A tryptophan, the only one in the target sequence, sat on a loop at one side of the site, with aromatic-rich strands and helices beyond it. The target was Immunity protein 8 from Bacteroidota, possibly one domain of it, and the binder was a nanobody. Every structure and binding outcome here came from prediction rather than measurement.

Target: MIPEIFKQDTNLDILVFGFDVNVNYVYNWPSKRIDEKEPTVVHLEFRSDSQIIPGTGYRSHFLFSAFLTRCGYGSIQELAVALGEHLAIENGYEPPQAEQQLSLF

Starting nanobody: QVQLVESGGGLVQPGGSLRLSCAASGFIFSYFDMGWYRQAPGKQRELVARFFSDGRTYYADSVKGRFTISGDNAKNTVYLQMNSLKPEDTAVYYCNARGPNPDNPFGNLEYWGQGTQVTVSS

Folding the sequences together gives this model.
Amino acid sequence: MIPEIFKQDTNLDILVFGFDVNVNYVYNWPSKRIDEKEPTVVHLEFRSDSQIIPGTGYRSHFLFSAFLTRCGYGSIQELAVALGEHLAIENGYEPPQAEQQLSLF
Amino acid sequence: QVQLVESGGGLVQPGGSLRLSCAASGFIFSYFDMGWYRQAPGKQRELVARFFSDGRTYYADSVKGRFTISGDNAKNTVYLQMNSLKPEDTAVYYCNARGPNPDNPFGNLEYWGQGTQVTVSS
């Protein structure tokens, strides 16, 4: 059972490693689904003027809503921050603690 | 088997027009957004335009007002209408599809076509 807090469309301003990121969250994508038997997909759109979001400062992300049943996040904001941090690291961002780390590779 | 097949590239003079097509198969088209990227020699691949399944679009600033992306869900095909072409638009244009990964909610499935060459030269 998906927690009710995820069953909404919303726009959020979050911090990803200290950088401002705007997130547009859509629970039931696409909203005009013809076949109601198909699984629900969540769509997030990340936008930032900083380098923290890959490419041109825009990144879409999709996930099947079944993940939300047991994802362990308490809010859309927590989910969005976790996804944004994952995307940033996947794009090569090194978190601020890296400057004191001796990652010699 | 997933396939993205681009067509419609070619040689055109500055100010000319081309229409690219990308026919998709092997995945549930309604779950994926479609996009066009381009890569010029010696440069990194860059996003040109995206077409979302709900009909919304996104364009890179360098092509706004000149390029139009559209889709035909019945044919599983996305198009890129390119008008007022400039020499700077010369590149290989790649079709891209991105959608949910059933095995990893933090990742997306991503597919690429083989590319079609667009050359703008007088």

Numbering ran sequentially along each chain, not by an antibody scheme. Each candidate carried substitutions in the parent, the best nanobody up to that point.

## Candidate 1

R98V+N108Y changed CDR3, where R98 lay near the like-charged target R59 and N108 hydrogen-bonded to the backbone of target F62. In their presence, predicted binding appeared diminished. No reliable pose emerged, so the lost hydrogen bond was only a possible cause.

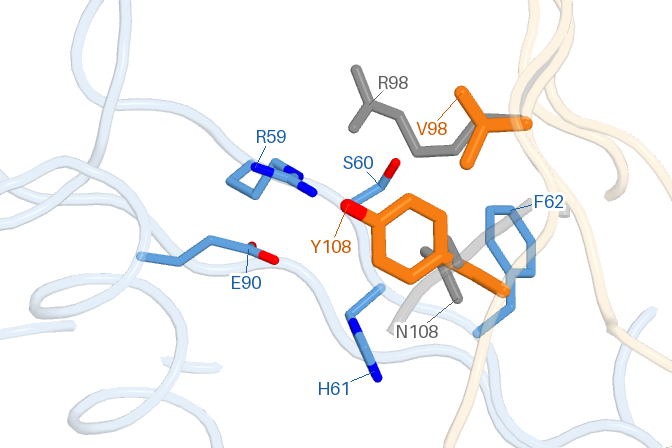
R98V+N108Y laid onto the parent's pose near target R59 and F62, with old side chains gray, new ones orange and target residues blue. Only one of the repeated predictions is pictured each time, with dashes for its possible hydrogen bonds; a bond that most other predictions lack is treated as absent in the text.

## Candidate 2

In R56P+F106Y, CDR2's R56 had touched target W29 and formed a salt bridge with target E45, while CDR3's F106 had nestled against target Y73, A82, L83 and H86. The pair was expected to leave the complex about as strong, and was dropped. Proline lost the bridge, but tyrosine stayed against the helices and hydrogen-bonded to target Y73, perhaps compensating.

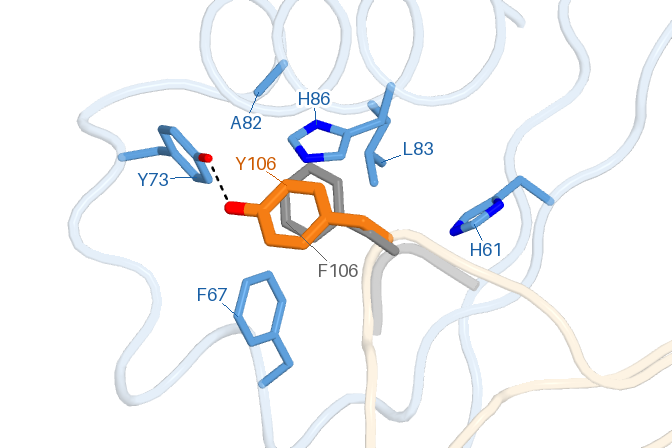
F106Y among target F67, Y73, L83 and H86.

## Candidate 3

Y31K+R56S replaced the same arginine and a CDR1 tyrosine lying against target E38, P39, V41 and F64. Once both were made, the modelled interaction was severely undermined. No pose could be trusted, though losing a ring and a salt bridge together plausibly cost too much.

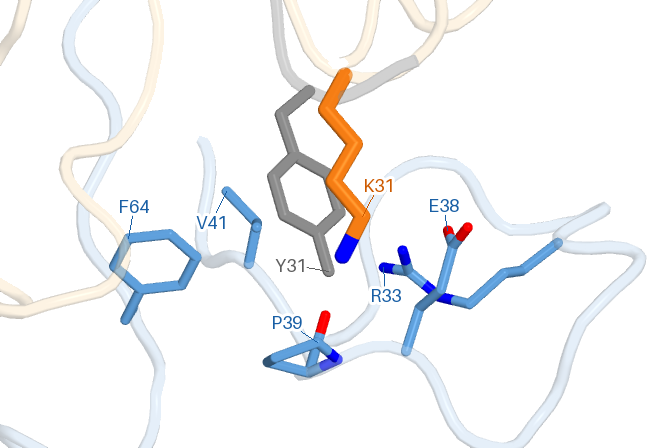
Y31K laid onto the parent's pose near target E38, P39, V41 and F64.

## Candidate 4

S30H+G107R enlarged two small residues: S30 in CDR1 grazed target P30 and E38, and G107 in CDR3 grazed target H61 and F62. The variant was predicted to engage the target more strongly, and became the parent. Histidine touched target I34 and hydrogen-bonded to target E38, while arginine formed a salt bridge with target E90. Reaching either carboxylate could have helped.

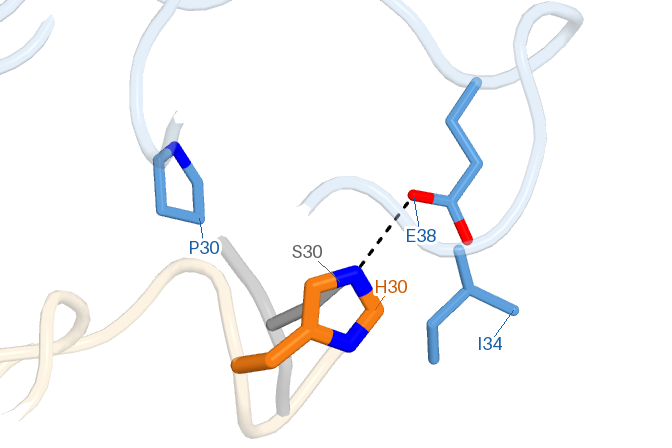
S30H beside target P30, I34 and E38.

## Candidate 5

S53G removed a CDR2 side chain that touched and hydrogen-bonded to target W29. Built from the new parent, this variant was predicted to be neither stronger nor weaker, so serine stayed. Glycine hardly reached the tryptophan, suggesting that the bond contributed little.

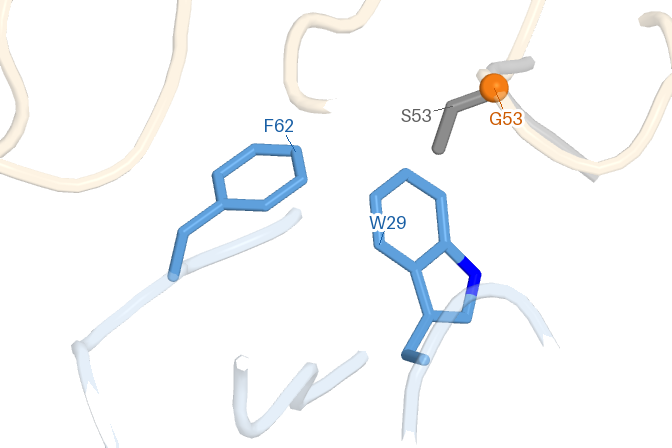
S53G near target W29 and F62.

## Candidate 6

Y31H shrank a ring that rested on target P30 and V41 and hydrogen-bonded to the backbone of target P39. Predicted affinity went up, and the substitution was kept. Histidine lay against target P39 and V41, and binder N108 gained a hydrogen bond to the backbone of target S60. The smaller ring may have let the loops settle better.

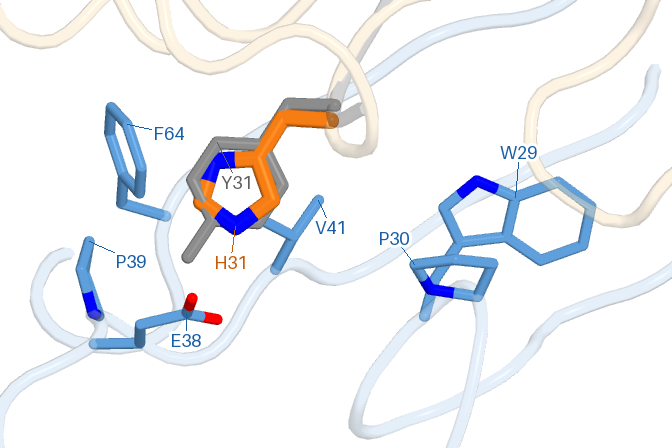
Y31H near target E38, P39 and V41.

## Candidate 7

Y58H+R98I changed the binder's Y58 in CDR2, which by then had no lasting contact, and R98, still near target R59. With both present, predicted binding appeared diminished. Isoleucine touched target F62, but binder N108 stopped packing there and binder H30 lost its bond to target E38. Those losses perhaps outweighed any relief from charge repulsion.

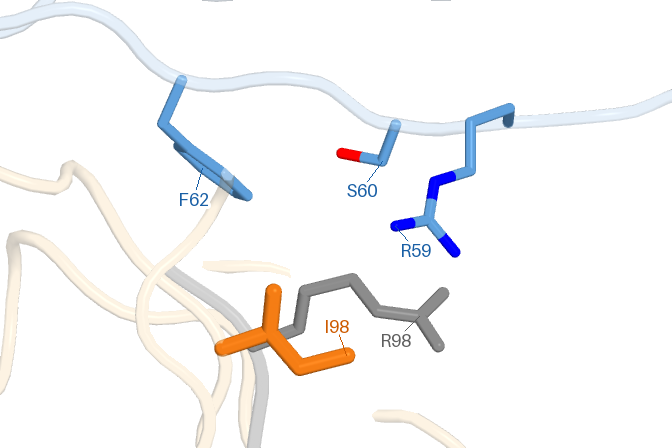
R98I near target R59, S60 and F62.

## Candidate 8

P102M replaced a CDR3 proline resting on target F64. It was expected to weaken the complex. Methionine still touched that ring, but binder N108 lost its bond to target S60. Proline's rigidity may have helped hold the loop in shape.

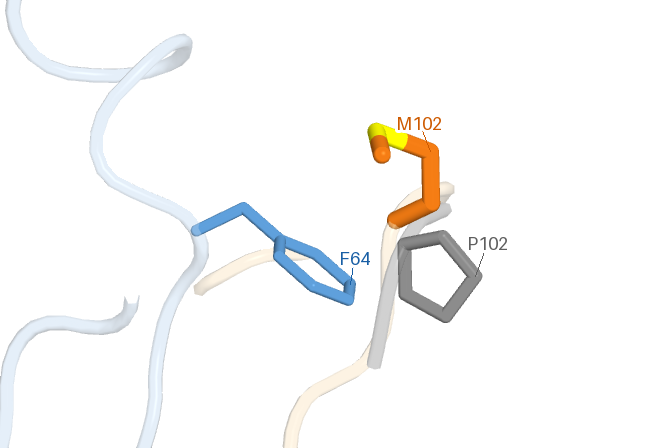
P102M beside target F64.

## Candidate 9

R56Q removed the charge that paired with target E45 while lying close to target R47. Once it was made, the predicted interaction was badly undermined. Glutamine found no stable partner, and binder H31, S53 and N108 also lost contacts. The salt bridge probably steadied this parent, although candidate 2 had managed without it, with proline here and a second substitution.

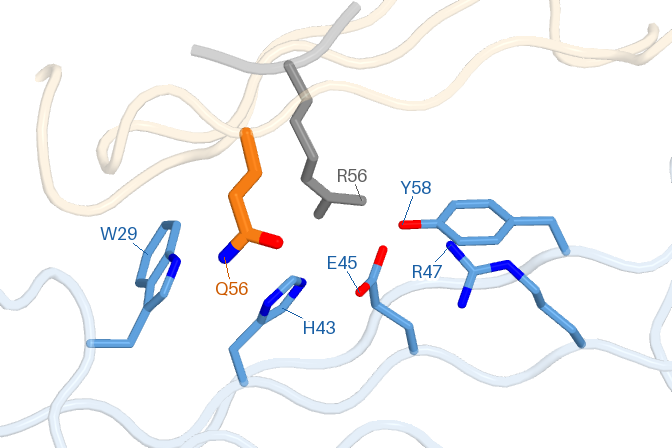
R56Q near target W29, E45 and R47.

## Candidate 10

L109A trimmed a CDR3 leucine that had no persistent contact with the target. In the model, this variant engaged the target more strongly, and it became the parent. Alanine made no contact either, though binder I28 now touched target P39. The contacts did not really explain the gain.

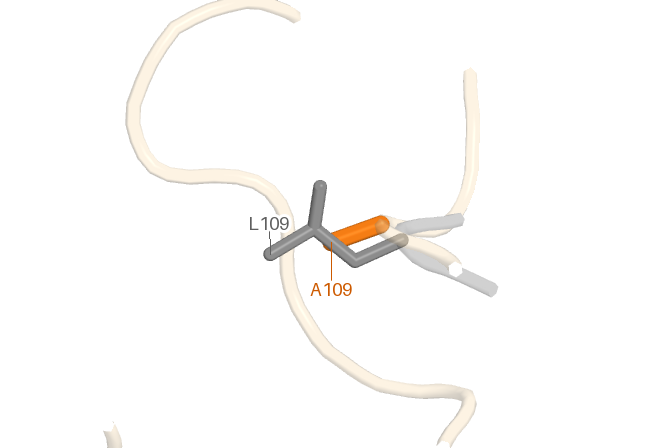
L109A, with no target residue close enough to draw.

## Candidate 11

I28T+S53G altered I28 in CDR1, which leaned on target E38 and P39, and the serine bonded to target W29. The resulting variant was computed to bind about as well as the parent, and was set aside. Both interactions faded, so neither seemed essential here.

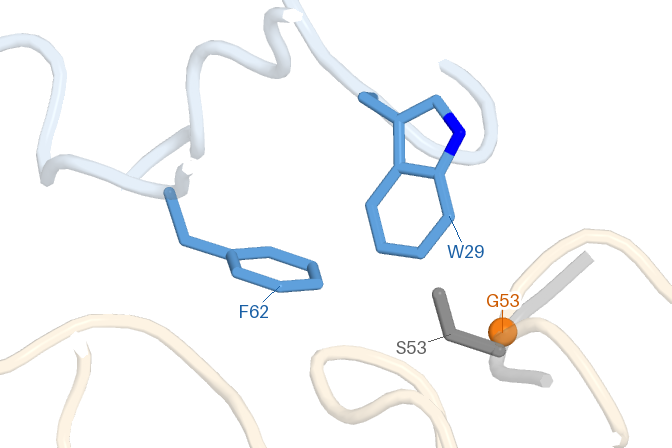
S53G beside target W29 and F62.

## Candidate 12

P100F+N101F+R107Y put three aromatics into CDR3. P100 had fitted against target V41, F62, L63 and F64, N101 had brushed target F64, and R107 had paired with target E90. Predicted affinity went down sharply. The nanobody took a different pose, with F100 on target A66 and F67, F101 unengaged and Y107 against target E90. Phenylalanine may have been too bulky for the proline's niche, but no substitution was isolated.

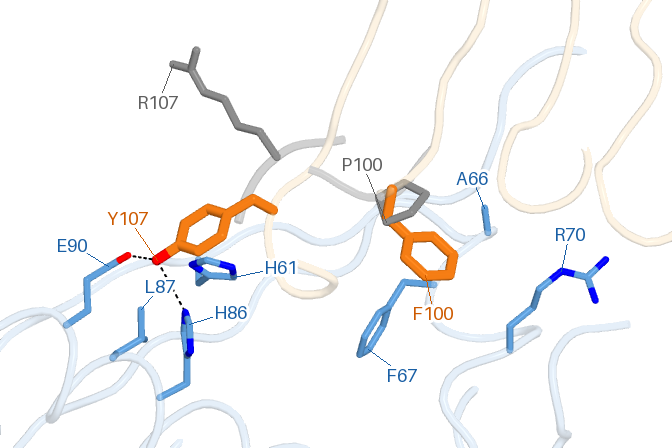
P100F and R107Y near target A66, F67 and E90, with the old binder laid onto the new pose.

## Candidate 13

S53G was tried alone on the current parent, again removing the hydrogen bond to target W29. In its presence, predicted binding appeared unaffected, and the parent stood. Glycine only skimmed target W29 and P30, reinforcing the impression that serine was optional.

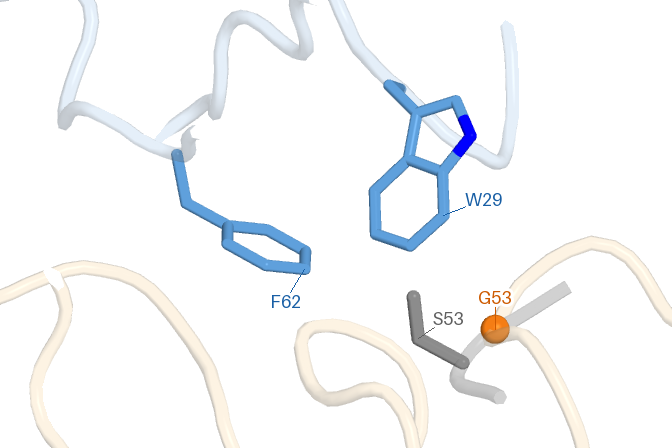
S53G with target W29 and F62.

## Candidate 14

F106I replaced the ring seated among target F67, Y73, A82, L83 and H86. This was expected to weaken the complex greatly. Of those partners, isoleucine kept only H86, and binder P100 lost touch with target L63. Since tyrosine had been tolerated in candidate 2, this hollow probably needed a broad aromatic ring rather than just a hydrophobic group.

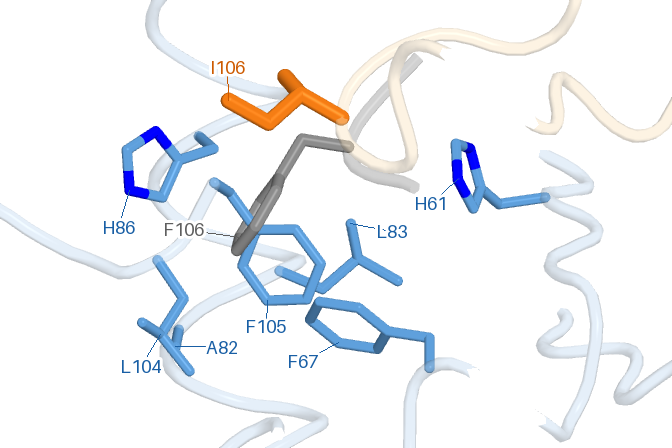
F106I among target F67, A82, L83 and H86.

## Candidate 15

Y58N+R98N+R107Y changed the binder's idle Y58, an R98 that now merely brushed target F62, and the arginine bridged to target E90. Once these were made, the predicted interaction was strengthened, and all three were carried forward. Neither asparagine engaged the target appreciably, whereas tyrosine lay against target H86 and E90 and hydrogen-bonded to the latter. A ring with a hydroxyl plausibly suited that helix, though the credit could not be divided, and R107Y had also been part of candidate 12.

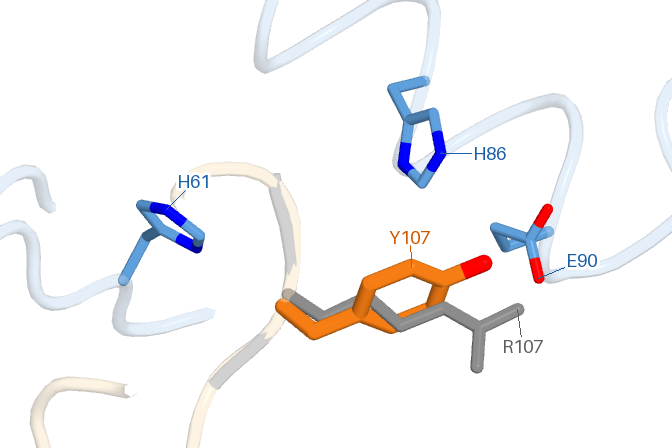
R107Y near target H61, H86 and E90.

## Candidate 16

I28T+G99L changed the isoleucine on target E38 and P39 and a CDR3 glycine at the fringe of target F62. The variant was predicted to engage the target far less strongly than the parent. Threonine lost its hold, leucine gained nothing, and binder H30, H31 and S53 shed contacts. Because I28T had been tolerated in candidate 11, on an earlier parent, suspicion fell on leucine distorting the loop.

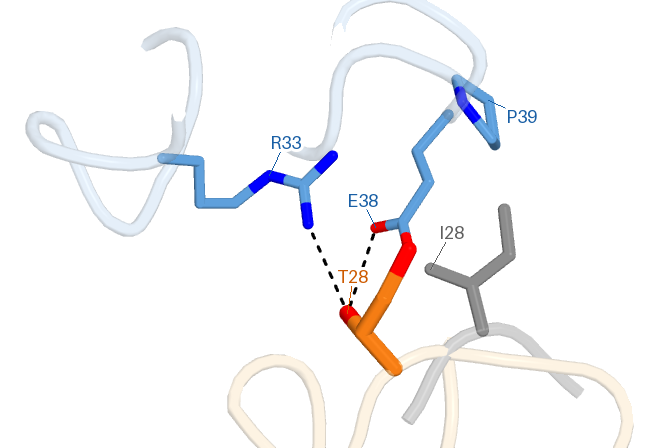
I28T near target R33, E38 and P39.

## Candidate 17

H30D replaced a histidine that hydrogen-bonded to target R33 and E38. This variant was predicted to be much the weaker binder. Aspartate only grazed target P30, and binder I28 and H31 both came away from target E38. Repulsion between the carboxylates probably loosened CDR1.

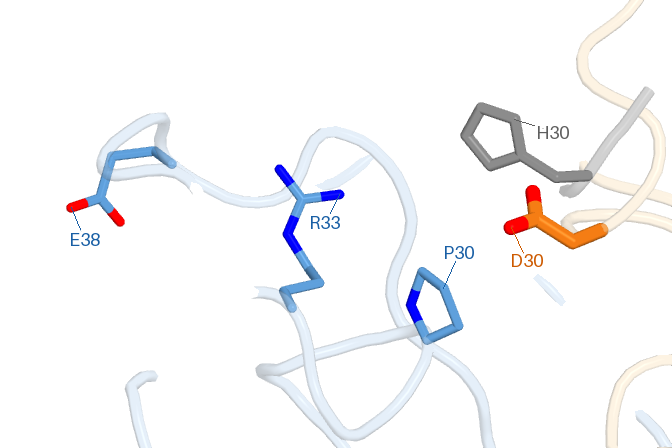
H30D near target P30, R33 and E38.

## The overall design

The best design was candidate 15, which differed from the start by S30H+Y31H+Y58N+R98N+G107Y+L109A. It had a confidently modelled interface and was predicted to bind far better than the starting nanobody.

Final nanobody: QVQLVESGGGLVQPGGSLRLSCAASGFIFHHFDMGWYRQAPGKQRELVARFFSDGRTNYADSVKGRFTISGDNAKNTVYLQMNSLKPEDTAVYYCNANGPNPDNPFYNAEYWGQGTQVTVSS

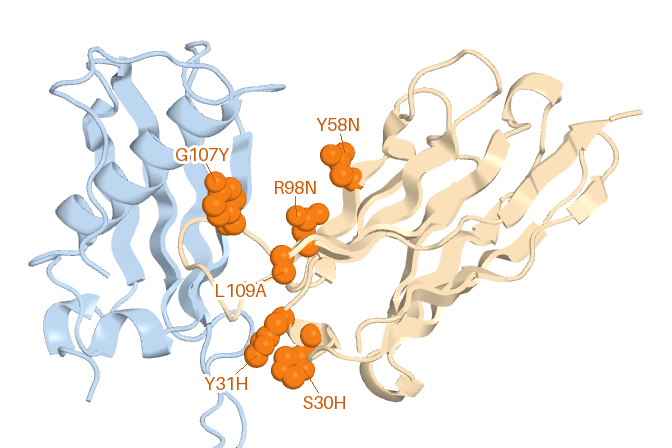
The whole final complex, target pale blue and binder pale orange, with side chains that differ from the start as orange spheres.

## What this target wanted

In CDR3, the predictions favored an aromatic ring at 106, against target L83 and H86, and a side chain at 107 able to bond with target E90, tyrosine in the best design. Prolines at 100 and 102 covered the hydrophobic patch around target F64, and N108 bonded to the backbone of target S60 and F62. In CDR1, they favored histidines at 30 and 31, facing the target's R33, E38 and P39. In CDR2, arginine at 56 was worth keeping opposite target E45, while the serine at 53 was dispensable. Away from the contacts, alanine did better than leucine at 109.

The substitutions to avoid, by these predictions, were aspartate at 30, glutamine at 56, methionine at 102 and isoleucine at 106. Added bulk at 99 to 101 and branched hydrophobic residues at 98 also looked unfavorable, but were only ever tried alongside other changes.